# Minibinder variants against a Vagococcus thioredoxin domain-containing protein

The starting design was a 63-residue minibinder that laid two helices against a thioredoxin domain-containing protein from Vagococcus. Nothing here rests on binding measurements: every structure and outcome was computed.

Target sequence: MELLNDIETVKKHIADEKLSLLYIGQENCSVCHGLKPQIKKIMSEFPDVYTMEVDAMDVPEVAGDFQVLTVPVVLLFVEGKEYLRKVRIIQTAQFKSEVEKIVTGYLSIAE

Starting binder sequence: QRRHGQQEEQQQEEQEQQQLTQQQRQAQERMFRIFTTVRRIARITGANKEELRALLLKLMALW

In silico complex, binder last:
Amino acid sequence: MELLNDIETVKKHIADEKLSLLYIGQENCSVCHGLKPQIKKIMSEFPDVYTMEVDAMDVPEVAGDFQVLTVPVVLLFVEGKEYLRKVRIIQTAQFKSEVEKIVTGYLSIAE
Amino acid sequence: QRRHGQQEEQQQEEQEQQQLTQQQRQAQERMFRIFTTVRRIARITGANKEELRALLLKLMALW
Repeated sequence: MELLNDIETVKKHIADEKLSLLYIGQENCSVCHGLKPQIKKIMSEFPDVYTMEVDAMDVPEVAGDFQVLTVPVVLLFVEGKEYLRKVRIIQTAQFKSEVEKIVTGYLSIAE
Repeated sequence: QRRHGQQEEQQQEEQEQQQLTQQQRQAQERMFRIFTTVRRIARITGANKEELRALLLKLMALW
């Protein structure tokens, strides 16, 4: 996952990429530290999805721009629009299943 | 002394998170209906990938 420190770069990727994932965490978040490696491992199975991460303390605009109330948050975008939002305690098997449905559904059309 | 502010703030955050998650599930259902519609059109018309993606984007803009 690419660590980004600028909100405009994040928005540009969301607009430009067909499929993108945004992971939002914080350095002082213990749940985030446990979750992030699991998300990275799962997303390695979906190479068509561009993956990026931000620290909400470094990029505070994510709170307003993506309606982030607490961390961690994982967002998946299809053609620039948000279609998956997982917050706080994420069941990783369910997360993977939901990502797979979205990605395979999109690719069946655009591939 | 009771401090109700923290408990009320946590309850408000949980309700907001549930509403956002429910909104995203509804958006996913609409997206899958759009996928189904585009696939049907592809079968009928033989449209190429660029034409299908353009149709997908138009339908996503409508909701």

Binder helix 1 ran across the target strand carrying Tyr83 and Arg85, then along the target helix from Lys101 to Ile109. Helix 2 returned past target Glu111 and Tyr106 to reach Glu79 and Lys81. Each candidate was built on, and compared with, the best design at that point, called the parent sequence.

1. Thr21→Glu changed a helix 1 residue that had no lasting contact with the target. Predicted affinity was higher, and the change was kept. Glu21 found no steady partner either, and binder Gln28 stopped packing against target Tyr83, so the contacts did not explain the gain.

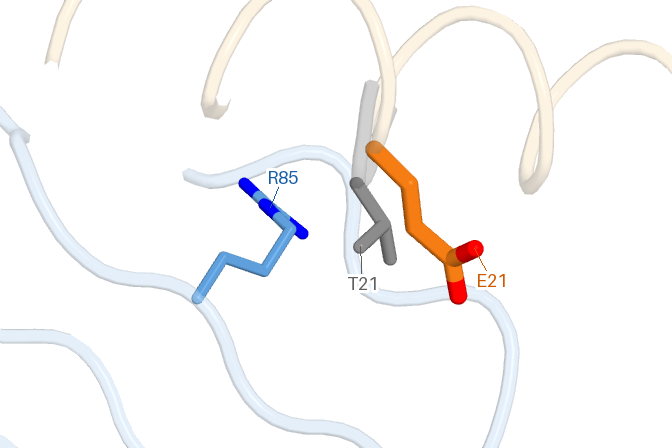
Thr21→Glu near target Arg85, with the old side chain gray, the new one orange and the target blue. The close-ups each come from a single predicted structure, whose polar contacts are dashed; only those that persist from model to model count as bonds in the text.

2. Gln28→Val replaced a helix 1 side chain that hydrogen-bonded to the backbone of target Tyr83. This was predicted to weaken binding and was dropped. The binder could not be placed reliably, perhaps because valine has no polar group for that bond and suits a helix less well.

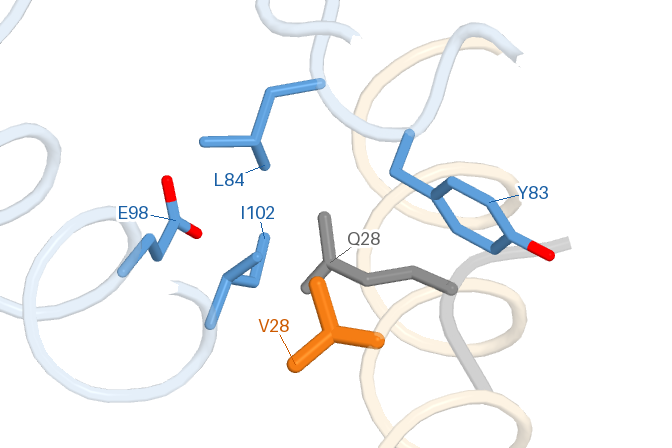
Gln28→Val with target Tyr83, Leu84, Glu98 and Ile102.

3. Leu57→Ser altered a helix 2 residue resting against target Glu79. Predicted binding was weaker, so leucine stayed. Ser57 hydrogen-bonded to Glu79 and binder Ala61 gained a backbone hydrogen bond with target Lys81, but binder Arg53 lost its salt bridge to Glu79. The new bonds probably did not repay the lost packing and charge pairing.

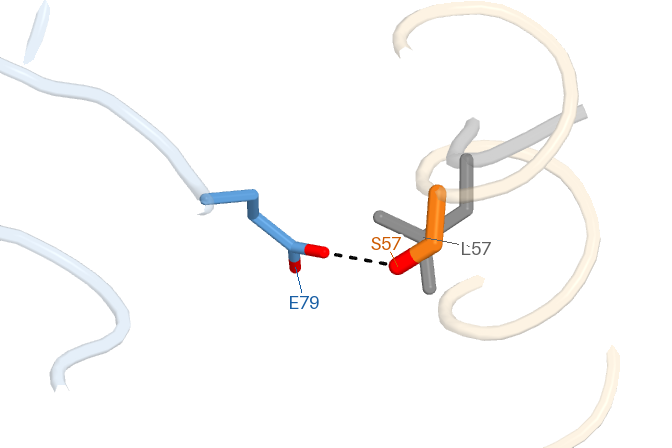
Leu57→Ser beside target Glu79.

4. Phe32→Tyr and Arg39→Ala came together in helix 1, where Phe32 lay against target Lys101 and Ile102 and Arg39 hydrogen-bonded to target Ser108. The pair was expected to hurt binding and was not retained. No dependable model of the complex emerged. The added hydroxyl, the missing arginine or both could have been responsible.

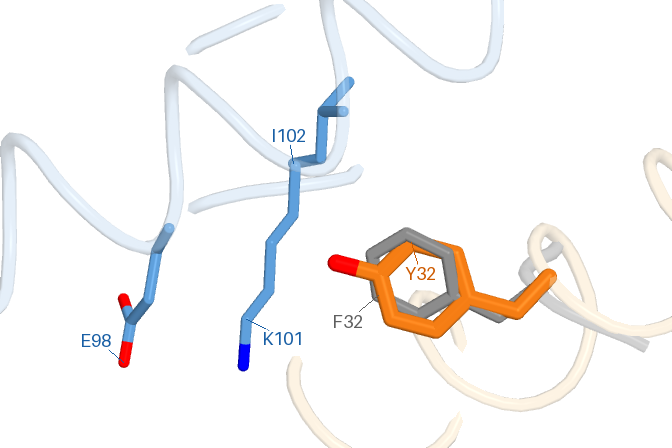
Phe32→Tyr with target Glu98, Lys101 and Ile102.

5. Val38→Met lengthened a helix 1 side chain touching target Ile109. Predicted affinity was lower, and valine remained. Methionine touched the same residue, while binder Gln28 regained its packing on target Tyr83. These contacts offered no clear reason for the decline.

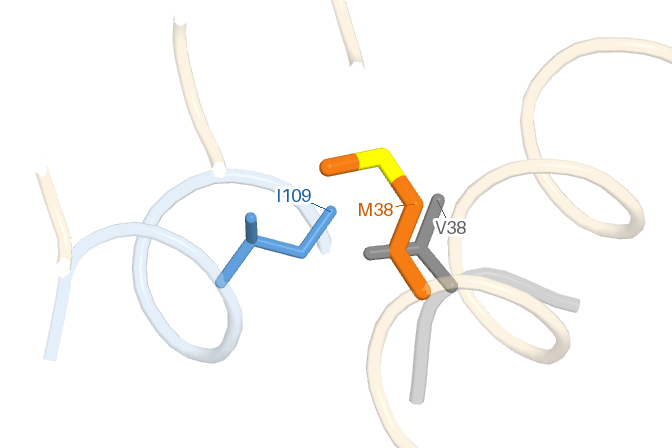
Val38→Met beside target Ile109.

6. Arg39→Ile exchanged the hydrogen-bond partner of target Ser108 for a branched hydrocarbon. Predicted binding was far weaker, and the candidate was set aside. Its placement was uncertain, but this result and candidate 4 were both consistent with a need for a long, polar side chain here.

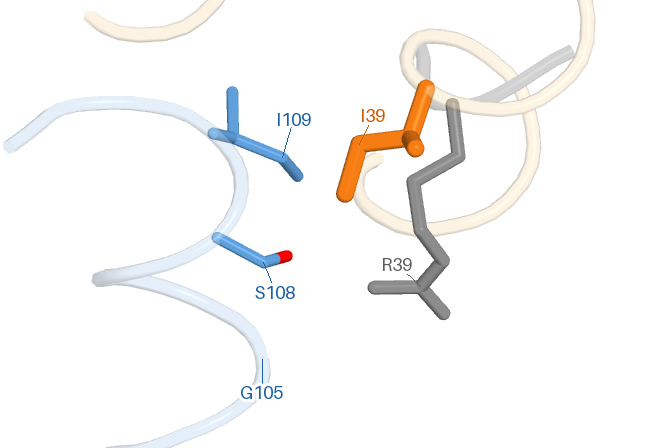
Arg39→Ile laid onto the earlier design's pose, with target Gly105, Ser108 and Ile109.

7. Met31→Leu changed the helix 1 residue sitting in the hydrophobic patch of target Val78, Tyr83 and Ile102. Predicted affinity was much higher, and this became the parent sequence. Leu31 contacted Tyr83 and Ile102. Elsewhere, binder Phe35 reached Ile102, and binder Gln28 and Lys49 hydrogen-bonded to target Glu98 and the Glu111 backbone, respectively. Shorter and less flexible than methionine, leucine may have let the surrounding interface settle more snugly.

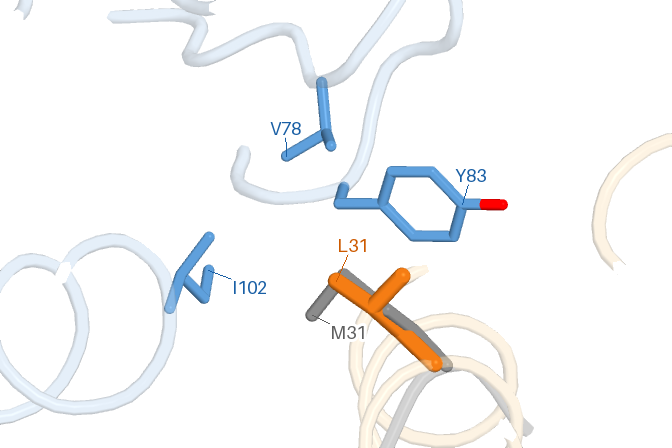
Met31→Leu with target Val78, Tyr83 and Ile102.

8. Glu14→Asp and Gln28→His were combined in helix 1. Glu14 only grazed target Arg88, whereas Gln28 hydrogen-bonded to target Glu98 and the Tyr83 backbone and touched Ile102. The combination was predicted to weaken binding and was discarded. Asp14 had no stable contact, His28 kept only Ile102, and binder Leu20 and Phe35 lost target Arg85 and Ile102, respectively. The missing hydrogen bonds were a plausible cause, though neither change was tested alone.

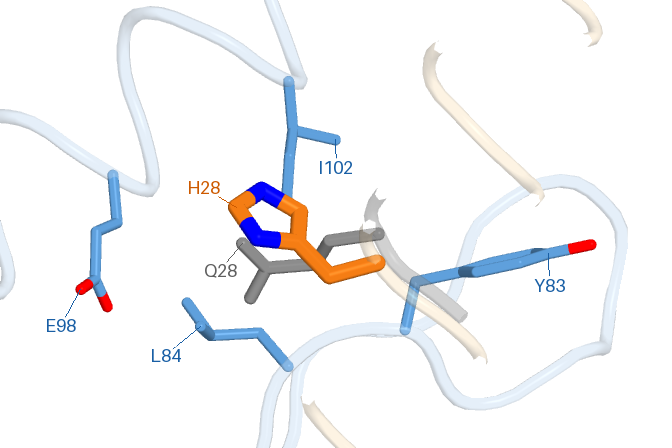
Gln28→His with target Tyr83, Leu84, Glu98 and Ile102.

9. Met60→Phe replaced a helix 2 residue nestled among target Val78, Glu79, Lys81 and Tyr83, with a backbone hydrogen bond to Lys81. Predicted affinity was much lower, so methionine stayed. Phenylalanine preserved all these contacts, leaving the loss unexplained, although a rigid ring may have fitted less comfortably than a flexible chain.

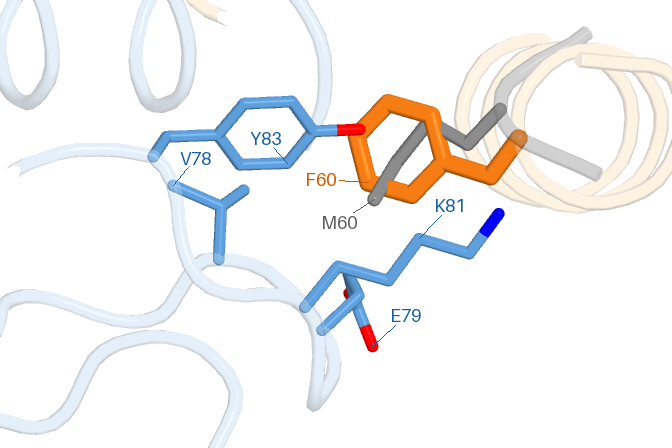
Met60→Phe with target Val78, Glu79, Lys81 and Tyr83.

10. Glu16→His and Phe35→Leu were paired in helix 1. Glu16 touched target Leu69, and Phe35 covered target Ile102, Gly105, Tyr106 and Ile109. Predicted binding was weaker, and neither was kept. His16 still met Leu69, now joined by binder Gln17, but Leu35 reached only Gly105 and Ile109. Reduced coverage of the target helix may have mattered, though the two effects could not be separated.

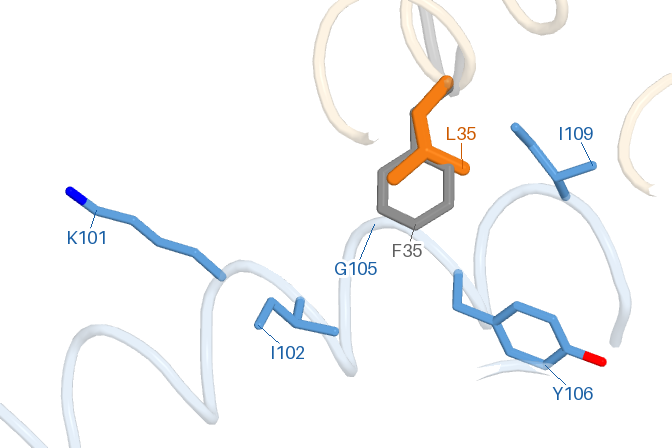
Phe35→Leu with target Lys101, Ile102, Gly105, Tyr106 and Ile109.

11. Phe35→Arg put a charged side chain in place of the ring covering target Ile102, Gly105, Tyr106 and Ile109. This was expected to hurt binding greatly and was rejected. Modelling gave no trustworthy arrangement. Glycine leaves a shallow hollow on a helix, and this one, with its hydrophobic rim, probably suited a nonpolar ring better than a charge.

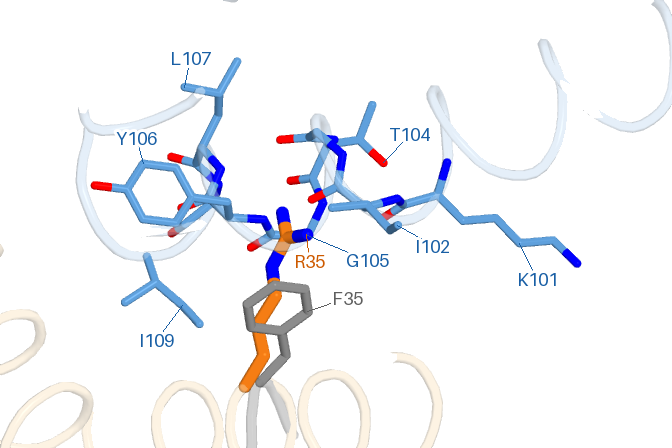
Phe35→Arg laid onto the earlier design's pose, with target residues Lys101 through Ile109.

12. Leu31→Phe enlarged the side chain lying against target Tyr83 and Ile102. Predicted affinity was far lower, and the parent sequence stood. The binder's position was left unresolved. Since phenylalanine is also hydrophobic, its bulk or shape was the likely problem.

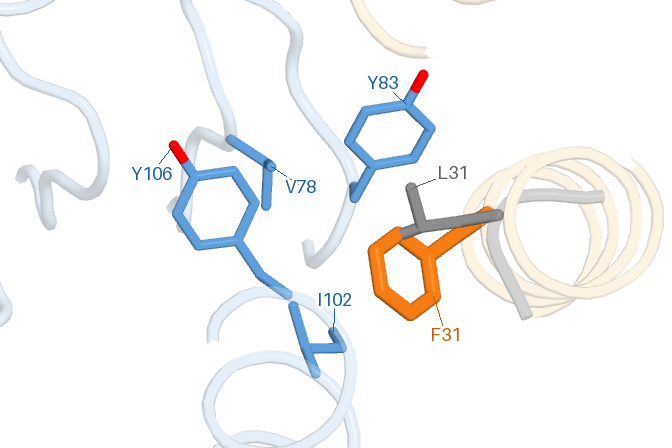
Leu31→Phe with target Val78, Tyr83, Ile102 and Tyr106.

13. Gln24→Asn in helix 1 accompanied Leu52→Arg in helix 2. Gln24 hydrogen-bonded to target Glu82 and lay against Glu82, Tyr83 and Arg85, while Leu52 just brushed target Ile109. Together they were predicted to strengthen binding greatly, and both were carried forward. Asn24 touched target Leu84 and hydrogen-bonded to the Arg85 backbone, and Arg52 bonded to the backbone of target Ile109 and Glu111. Binder Glu21 gained a salt bridge to target Lys86 and a hydrogen bond to Gln94. Binder Leu20 left target Gln67 and took over Val87 from binder Gln17, while binder Gln28 lost its bond to Tyr83. Both new side chains can pair with exposed backbone groups, so either or both could have driven the gain.

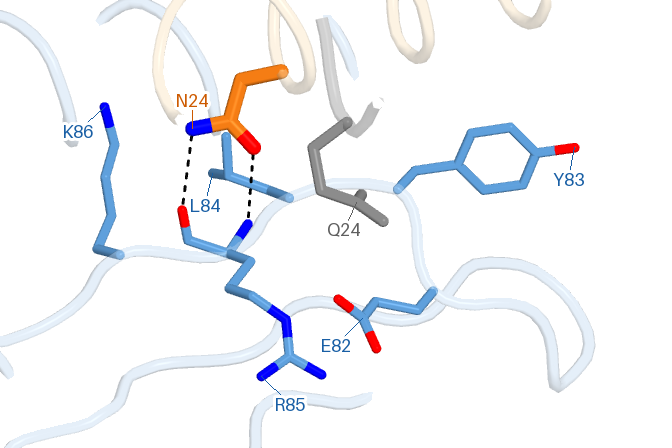
Gln24→Asn with target residues Glu82 through Lys86.

14. Ala27→Ile added bulk where helix 1 met target Tyr83. Predicted affinity was essentially unchanged, and alanine was retained. Ile27 still touched Tyr83. Binder Gln28 recovered its bond to the Tyr83 backbone but stopped packing on target Glu98, and binder Asn24 lost target Leu84. The gains and losses may have cancelled.

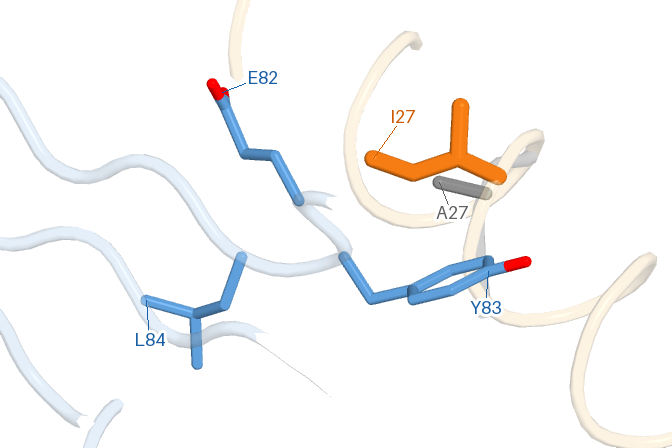
Ala27→Ile with target Glu82, Tyr83 and Leu84.

15. Leu31→Asp introduced a short acid where leucine now contacted target Val78, Tyr83 and Ile102. Predicted binding was much weaker, and the change was dropped. No reliable complex was obtained. Burying a carboxylate in this patch would probably cost its hydration without supplying a compensating charge.

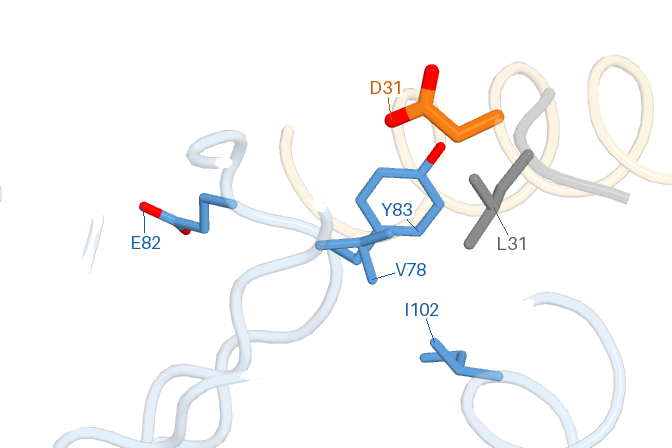
Leu31→Asp with target Val78, Glu82, Tyr83 and Ile102.

16. Asn24→Glu replaced the amide that touched target Leu84 and bonded to the Arg85 backbone. The change was expected to hurt binding, so asparagine stayed. Glu24 lay against Leu84 and Arg85 without that bond, close to the likewise negative target Glu98. Binder Glu21 lost target Lys86 and Gln94, and binder Leu20 lost Val87, although binder Gln17, Gln28 and Arg53 gained contacts. Repulsion and extra length may have unsettled the polar network.

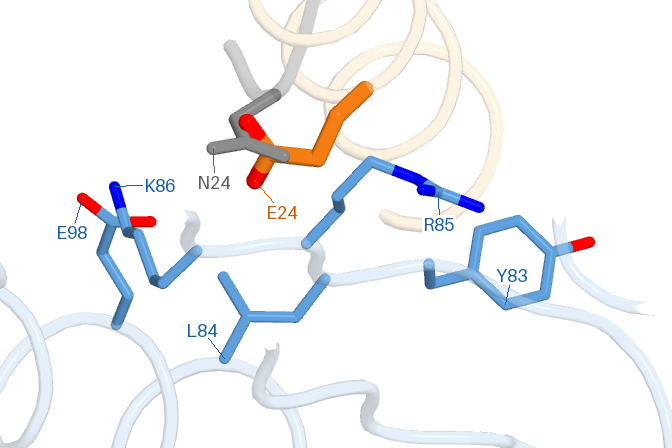
Asn24→Glu with target Tyr83, Leu84, Arg85, Lys86 and Glu98.

17. Leu31→Lys substituted a long, positive side chain for the leucine among target Val78, Tyr83 and Ile102. It was predicted to weaken binding sharply and was not adopted. The binder could not be positioned with confidence. Taken with aspartate, this suggested that the patch disfavored charge of either sign.

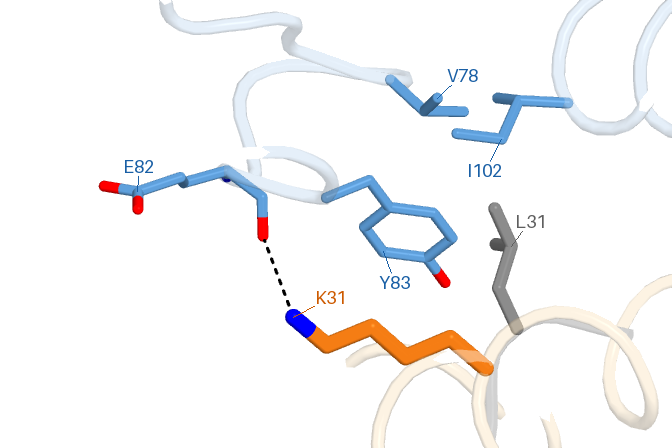
Leu31→Lys with target Val78, Glu82, Tyr83 and Ile102.

Candidate 13 was the best design overall. It carried Thr21→Glu, Gln24→Asn, Met31→Leu and Leu52→Arg, its interface was modelled with confidence, and its predicted binding was far stronger than that of the starting design.

Final binder sequence: QRRHGQQEEQQQEEQEQQQLEQQNRQAQERLFRIFTTVRRIARITGANKEERRALLLKLMALW

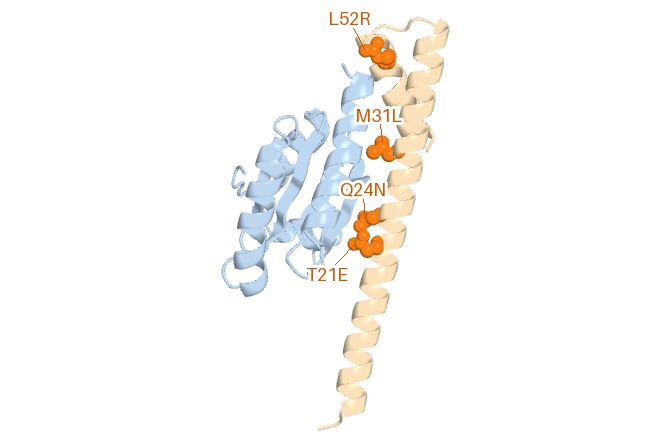
The final complex, with the target pale blue, the binder pale orange and side chains that differ from the start as orange spheres.

Against this target, the predictions favored a closely fitted hydrophobic center. Binder position 31, facing target Val78, Tyr83 and Ile102, did best with leucine, which outperformed methionine, phenylalanine and both charged residues. Phenylalanine was preferred at binder position 35, over target Gly105, and methionine at 60, beside target Tyr83. Binder Val38 and Leu57 also fared better than their replacements, while position 27 tolerated alanine or isoleucine.

Around that center, the predictions favored polar binder residues: Glu21 near target Lys86 and Gln94, Gln28 near target Glu98, and Arg39 beside target Ser108 and Ile109. Binder Asn24 and Arg52, introduced together, added hydrogen bonds to the target backbone. The changes to avoid, on these predictions, were charge at binder positions 31 and 35, an aromatic ring at 31 or 60, an acid at 24, and branched nonpolar side chains at 28 or 39.